Changing a minibinder against a RICIN domain-containing protein

The target, a RICIN domain-containing protein from Parahaliea, or possibly one domain of it: MKYRFLIPGLLALCTAGAYAIDLNTDALKKMQEEGHKIVEDEGKFRTFALPNGQCMQAAGDPSKAGVNVVMRKCEGGANNQKWQINGQHHLQSHGAMCVAVGGQAQKPGSNVVLKACGGSKDQKWSLDGQGRLKNGFDHCLQANNGNVVTATCSNSPQQKFG

The starting design, an 84-residue minibinder: MSREFVERIAEVLRRAVRGEFRSNREVVRALSRIRAESSDPDERAVADVLIWFFANYPGDYNSPRVKRFLRKFARNVLGVELNQ

Modelled complex:
């Protein structure tokens, strides 16, 4: 046998490069771009914490309509405590639902829930200069006994989400 | 890229899909060890894309969107399937 001692072992040592997989650079670039988008999209979310250390939370699946909005102990990384105010002034859950008034939108003291996003004034939210989340009826979000409701805007620490 | 490199990266991605790392930083650490052992520019480029992703992802990597991304990465760049 001319090559009995070298062929299997030497070819295995030499074949690390011979089994080379060609990199598809277009595929790598497209995956890099997708990864950048995923990081950017996740970076738009934040928590809204009151001074007492409680965080605004979806009281269930943040992608479902009808889910209540509550105050719970802040849990780092919890998707149901992640929110964004988007370019359309929606206060969106991590599941892309919108904070909306669950009752009479013109009347303070109404509960808030997640709804499908729409154009109504009760779904238009902004963070004001005092750190309050104010809607298109000029009502502020307020924590009441672990629940979140609308209220007449005030300097209450229960309205200080910013 | 060597098949050994591809298989080592794929195993890190399988563990990430299964949620077996305690943090994003631990995924970065595992990928960085593989990168440090490579002199192939293509292998280092692949590792760098993944290292950047886990280092900069601001949430818990153990999420449905990240899992879909990792499976797609493995298929399109590494030519392997991660178990669903």
């Amino acid at each position: 046998m001319k090559y009995r001692f070298l062929i299997p072992g030497l070819l295995a040592l030499c074949t690390a490069g011979a089994y080379a997989i060609d990199l598809n650079t277009d595929a790598l670039k497209k995956m890099q771009e997708e990864g950048h988008k995923i990081v950017e999209d996740e970076g738009k979310f934040r928590t809204f914490a009151l001074p007492n250390g409680q965080c605004m939370q979806a009281a269930g699946d943040p992608s479902k309509a009808g889910v209540n909005v509550v105050m719970r102990k802040c849990e780092g990384g919890a998707n149901n405590q992640k929110w964004q105010i988007n370019g359309q002034h929606h206060l969106q859950s991590h599941g892309a639902m919108c904070v909306a008034v669950g009752g009479q939108a013109q009347k303070p003291g109404s509960n808030v829930v997640l709804k499908a996003c729409g154009g109504s004034k009760d779904q238009k939210w902004s963070l004001d200069g005092q750190g309050r989340l104010k809607n298109g009826f000029d009502h502020c979000l307020q924590a009441n006994n672990g629940n979140v409701v609308t209220a007449t805007c005030s300097n209450s620490p229960q309205q200080k989400f910013g | 890229m060597s098949r050994e490199f591809v298989e080592r990266i794929a195993e890190v991605l399988r563990r990430a899909v299964r949620g077996e790392f305690r943090s994003n930083r631990e995924v970065v650490r595992a990928l960085s060890r593989i990168r440090a052992e490579s002199s192939d520019p293509d292998e280092r480029a692949v590792a760098d894309v993944l290292i950047w992703f886990f280092a900069n992802y601001p949430g818990d990597y153990n999420s449905p969107r990240v899992k879909r991304f990792l499976r797609k990465f493995a298929r399109n760049v590494l030519g392997v399937e991660l178990n669903q």

The site centres on a helical stretch of the target that begins at A27. Binder helices 3 and 4 lie against it, with V46, V49, F73 and V77 around target L28, and W52, F53 and F69 against the surface from target M31 to V39. Binder R65 and K72 form salt bridges with target D41 and E34. At one end, the binder's N-terminus meets target I21 and L23; at the other, the loop between helices 3 and 4 reaches target E42.

All structures here are computed rather than measured, and so is every verdict on whether a change strengthens, weakens or preserves binding. Each round starts from the best design so far and is compared with it.

Round 1 tries F53H in binder helix 3, where the phenylalanine rests on target G35, I38 and V39. If the binder is given this change, it will likely bind about as well as before. The histidine stays against G35 and I38, loses V39 and hydrogen bonds to the backbone of G35. The polar gain may just offset the lost hydrophobic contact, and the starting design is retained.

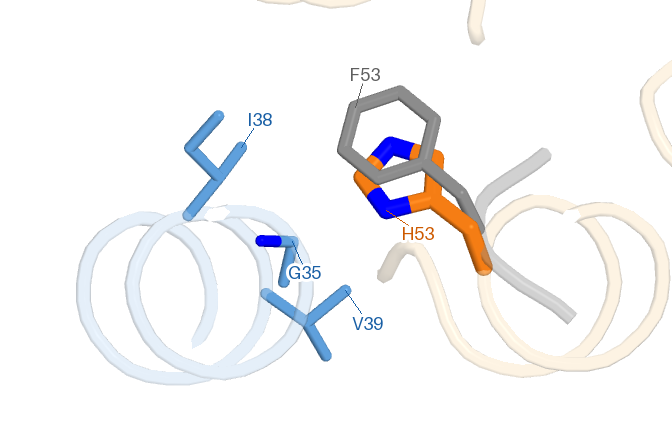
F53H beside target G35, I38 and V39, with the old side chain in gray, the new one in orange and the target's residues in blue. Dashes in these pictures mark polar contacts in a single prediction; the text follows the consensus of the predictions, so the two can differ.

Round 2 tries A45R, also in helix 3, where the alanine only grazes target L28. Predicted binding by this variant resembles that of the starting design. The arginine lies against L28, but extra contact from a long, flexible side chain seems to be worth little here. A45 stays.

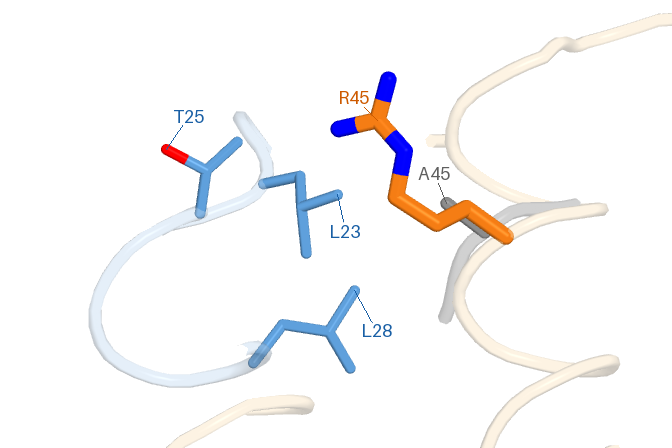
A45R with target L23, T25 and L28.

Round 3 tries S39E+V66A. Binder S39 is in a loop and V66 is in helix 4, and neither keeps steady contact with the target. Following these changes, predicted binding is enhanced, and both are carried forward. The new residues make no steady contact either, but binder P58 now reaches target G43, while binder Y57 leaves target I38 and V39. This suggests an indirect shift in how the loop between helices 3 and 4 sits. The contacts do not really explain the gain, and neither change can be credited alone.

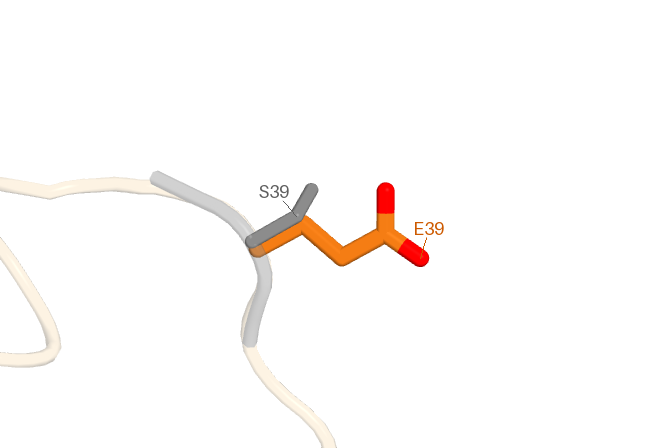
S39E, with no target residue close enough to be drawn.

Round 4 tries F53H again, now with E39 and A66 in the binder. The phenylalanine still rests on target G35, I38 and V39. Given this change, the binder will likely bind the target better, so H53 joins the best design so far. As before, the histidine trades contact with V39 for a hydrogen bond to the G35 backbone. This time, binder Y57 also returns to V39, and binder N62 gains a hydrogen bond to the backbone of target G77. The smaller ring may help the neighbouring loop settle, in a way it could not before round 3. A change that is neutral in one sequence can pay off in another.

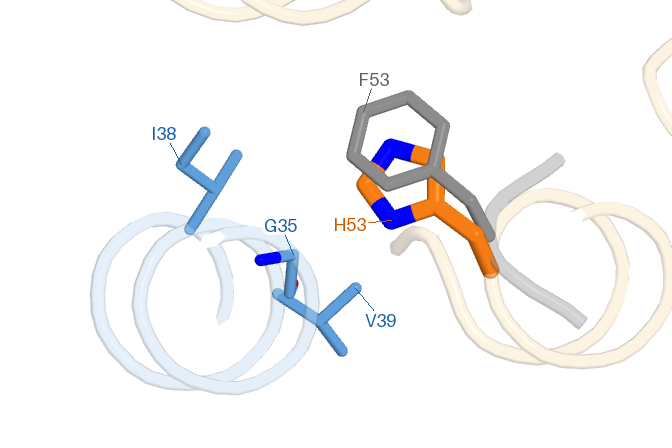
F53H with target G35, I38 and V39.

Round 5 tries Y57Q+P58F in that loop. Both original residues touch target V39 and E42, and the proline also meets target G43. Predicted binding by the variant trails that of the best design so far by a wide margin, and the pair is dropped. Q57 only brushes the helix, while F58 lies against target E42, F45 and K82. Binder N56 picks up target V39, but binder N62 loses its hydrogen bonds to target G77 and N79. Removing both the aromatic ring and the rigid proline probably rearranges the loop, though their shares of the loss cannot be separated.

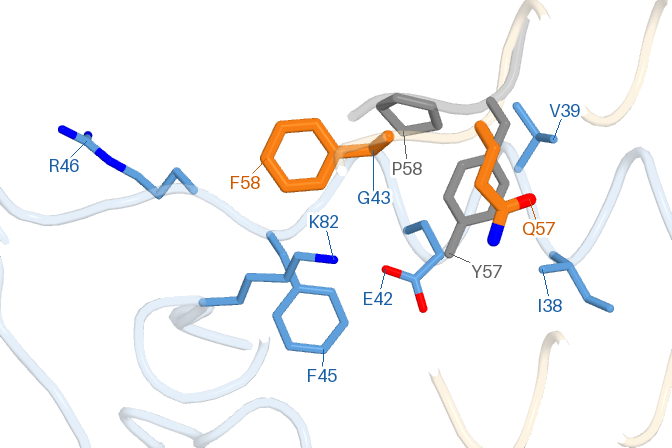
Y57Q+P58F with target residues including V39, E42, F45 and K82.

Round 6 tries K72R in binder helix 4, where the lysine lies against target M31 and E34 and forms a salt bridge with the latter. Following the change, predicted binding is essentially unaltered. The arginine keeps the salt bridge but gives up the close packing, while binder R65 gains contact with target D41. Either basic side chain seems acceptable, and K72 stays.

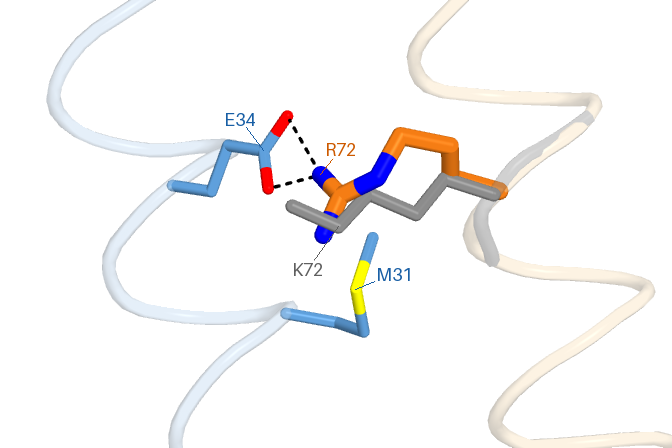
K72R with target M31 and E34.

Round 7 tries V49I in helix 3, where the valine touches target L28 and Q32. With isoleucine here, the binder will likely bind no differently. The larger side chain meets the same residues, so there appears to be room for an extra carbon but little reward for it. V49 stays.

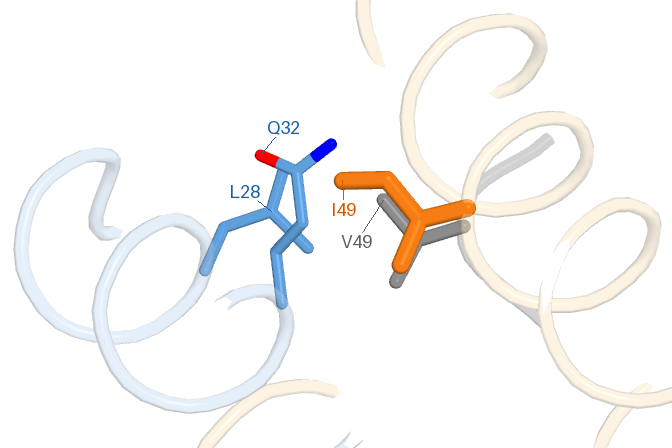
V49I with target L28 and Q32.

Round 8 tries D60P in the loop between helices 3 and 4, where the aspartate is only in faint contact with target G76 and G77. Predicted binding by this variant surpasses that of the best design so far, and P60 is carried forward. The proline sits against G77, and binder N62 gains a hydrogen bond to target K82. Glycine has no side chain, which lets a compact ring approach the backbone closely. Proline also restricts its own backbone, and may hold the loop in a shape that presents N62 well.

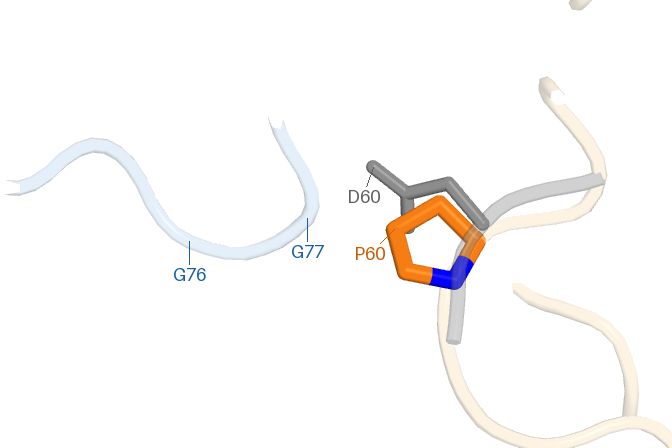
D60P with target G76 and G77.

Round 9 tries H53Y. The binder's histidine touches target G35 and I38 and hydrogen bonds to the G35 backbone. Following the change, predicted binding is reduced, so H53 stays. The tyrosine covers G35, I38 and V39 much as phenylalanine does, and binder V77 gains contact with target A27, but the hydrogen bond is gone. Tyrosine's hydroxyl sits at the far end of a larger ring, probably too far out to replace the histidine nitrogen.

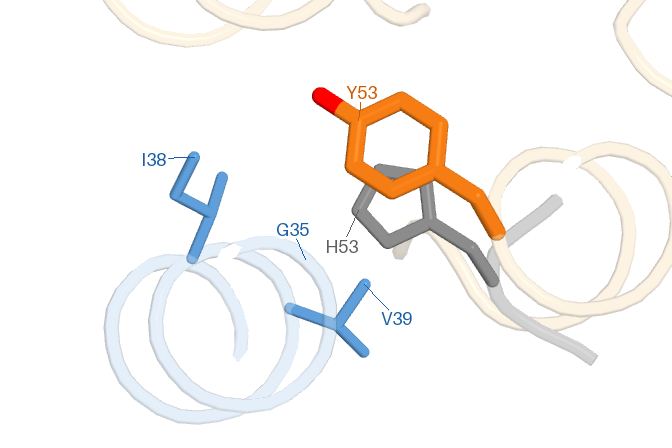
H53Y with target G35, I38 and V39.

Round 10 tries D42E in binder helix 3, where the aspartate lies against target L23. If the binder is given glutamate here, it will likely bind much as before. The contact with L23 persists. A leucine offers no partner for the charge, so lengthening the acid plausibly adds nothing, and D42 stays.

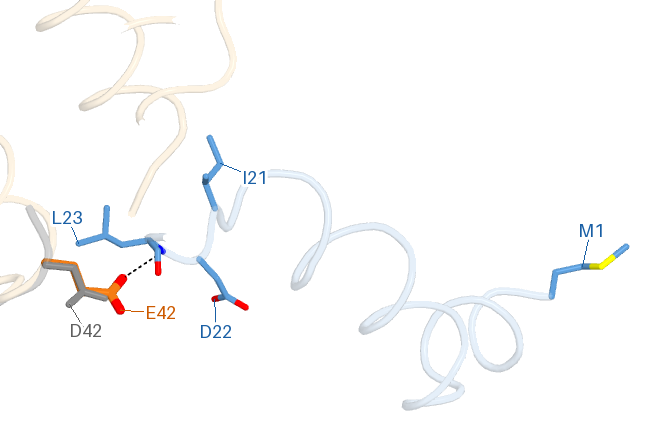
Binder D42E with target M1, I21, D22 and L23.

Round 11 tries R3L in binder helix 1. The arginine lies against target Y19, and their backbones are hydrogen bonded. Predicted binding by the variant is on a par with that of the best design so far. The leucine hardly reaches Y19 and the backbone bond is lost, which suggests that this peripheral contact contributes little. R3 stays.

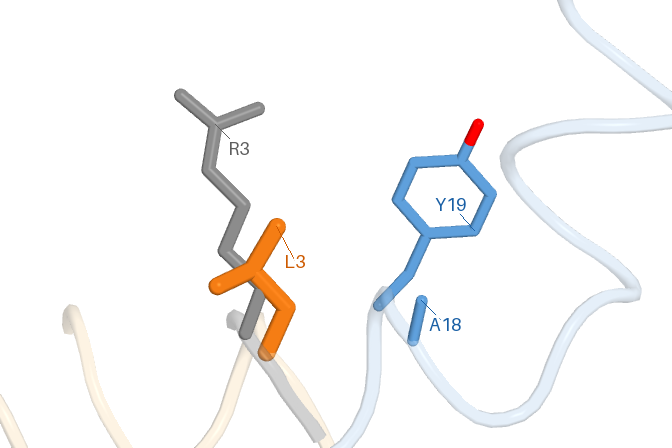
R3L with target A18 and Y19.

Round 12 tries N62Q in the loop before helix 4. The asparagine hydrogen bonds to the backbone of target G77 and to target K82, and its own backbone bonds to target N79. Following the change, predicted binding is sharply reduced, and N62 stays. The glutamine keeps only the backbone bond to N79. It has the same amide group, but an extra methylene probably carries that group past its partners. A chemically conservative change can be costly when hydrogen bonds depend on exact reach.

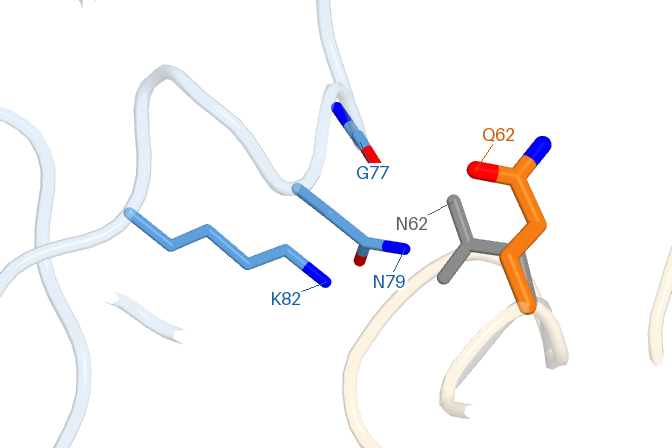
N62Q with target G77, N79 and K82.

Round 13 tries E39Q, at a binder loop position with no steady target contact. With this change, the binder will likely bind no differently. The glutamine also stays clear of the target, so the negative charge introduced in round 3 appears unnecessary. E39 is nevertheless retained, since nothing is gained by replacing it.

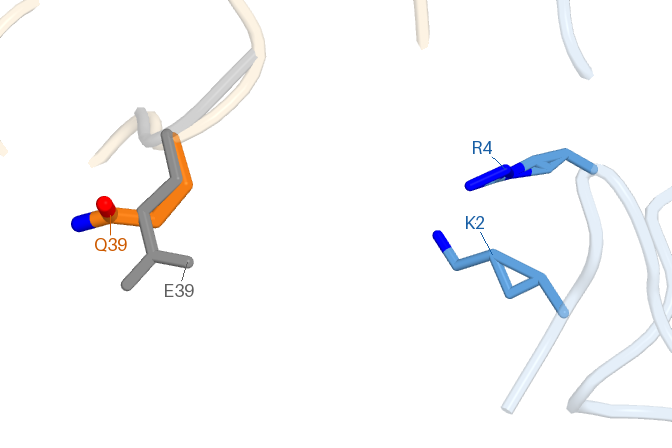
E39Q with target K2 and R4.

Round 14 tries K72L, replacing the binder lysine that touches target M31 and forms a salt bridge with target E34. Predicted binding by this variant resembles that of the best design so far. The leucine only skims M31, the salt bridge disappears, and binder R65 comes close to the like-charged target K37. Together with round 6, this suggests that the bridge is dispensable, perhaps because water competes well for both charges. K72 stays.

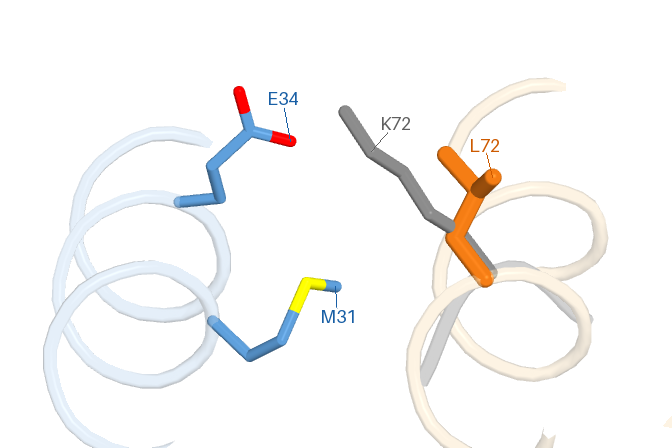
K72L with target M31 and E34.

Round 15 tries Y57R, where the binder's tyrosine rests on target V39 and E42. Following the change, predicted binding falls steeply, and Y57 stays. The arginine forms a salt bridge with that glutamate but leaves V39. Binder G59 gains a backbone hydrogen bond to target E42, binder P60 moves from target G77 to N79, and binder N62 loses its bonds to G77 and N79. As in round 5, replacing the tyrosine comes with a displaced loop, which the new polar contacts apparently cannot make up for.

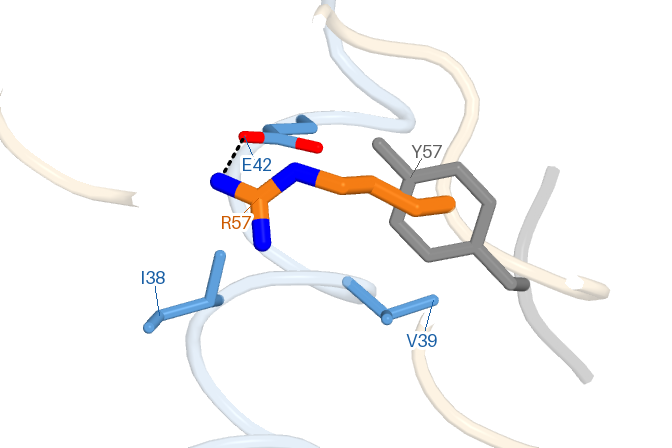
Y57R with target I38, V39 and E42.

Round 16 tries S2M+A66E. Binder S2, near the N-terminus, grazes target Y19, and A66 in helix 4 grazes target I38. Given both changes, the binder will likely bind much worse, so neither is kept. M2 makes no steady contact, and E66 still only brushes I38. Binder M1 loses its backbone hydrogen bond to target I21, and binder R3 and E43 replace M1 and D42 against target L23. The disturbed N-terminus could be responsible, as could a charge placed near the hydrophobic I38, but the pair does not reveal which.

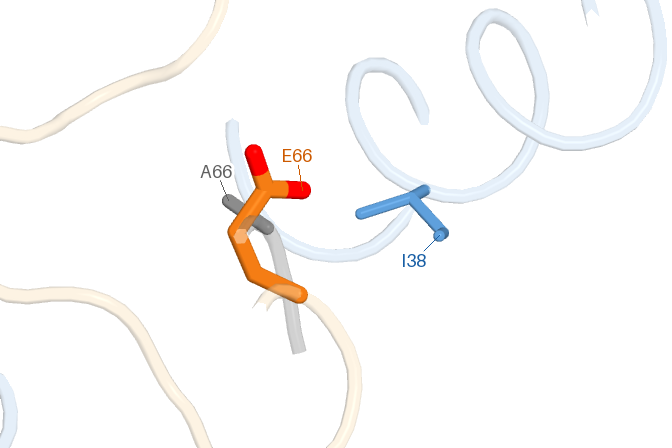
A66E with target I38.

Round 17 tries H53F+A66V, restoring the starting residues at both binder positions. H53 touches target G35 and I38 and bonds to the G35 backbone, while A66 lightly touches I38. Predicted binding by the variant falls far below that of the best design so far, and both changes are discarded. F53 regains target V39 but cannot make the hydrogen bond, and V66 has no steady contact. Binder Y57 returns to target I38, and binder N62 loses its bonds to target G77, N79 and K82, even with P60 present. This fits the idea that the smaller residues at 53 and 66 together let the loop reach its partners.

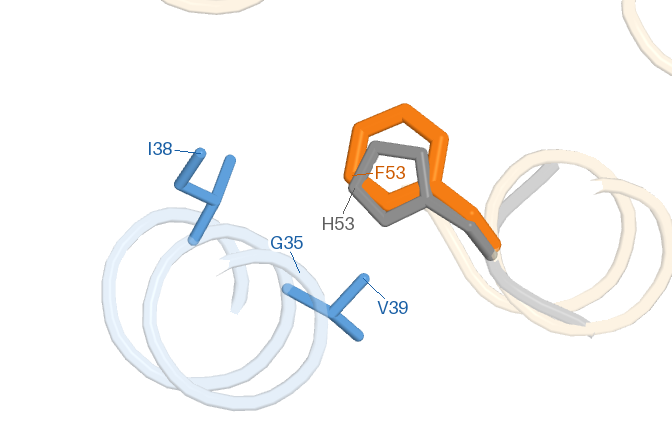
H53F with target G35, I38 and V39.

The best design overall is the one from round 8, carrying S39E+F53H+D60P+V66A. It is predicted to bind far better than the starting design, and its interface is modelled with confidence.

Its sequence is: MSREFVERIAEVLRRAVRGEFRSNREVVRALSRIRAESEDPDERAVADVLIWHFANYPGPYNSPRAKRFLRKFARNVLGVELNQ

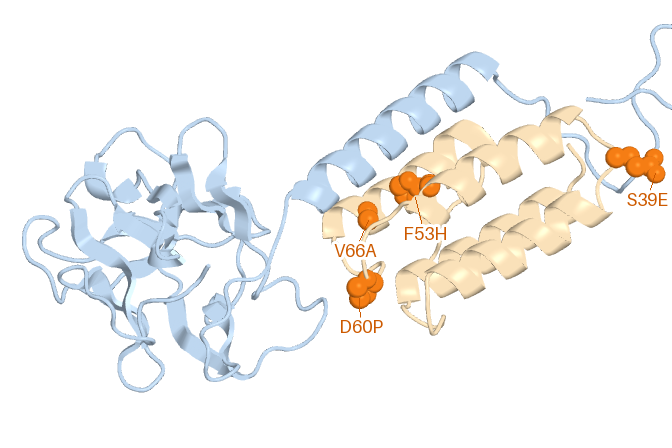
The whole final complex, with the target in pale blue, the binder in pale orange and the side chains that differ from the start as orange spheres.

The predictions favor a binder that covers the target helix with nonpolar side chains and also reaches the target loop around G77. Binder V46, V49, F73 and V77 surround target L28, F69 spans target M31 to I38, and W52 meets target H36 and V39. Binder M1 and V6 cover target I21, and R65 pairs with target D41. Of these positions, only 49 is varied, and it accepts valine or isoleucine.

The clearest preferences lie in and around the binder loop between helices 3 and 4. The predictions favor histidine at 53 for the backbone of target G35, in the company of alanine at 66. They favor tyrosine at 57 against target V39 and E42, with the neighbouring P58 left in place, proline at 60 against target G77, and asparagine at 62 for target G77, N79 and K82. Binder positions 3, 39, 42, 45 and 72 tolerate the alternatives tried, with no predicted gain.

The predictions argue against tyrosine at 53, arginine at 57 and glutamine at 62, and against the pairs Y57Q+P58F, S2M+A66E and H53F+A66V. Most of the large predicted losses coincide with broken hydrogen bonds at binder N62, so that residue is worth checking even when a change is made somewhere else.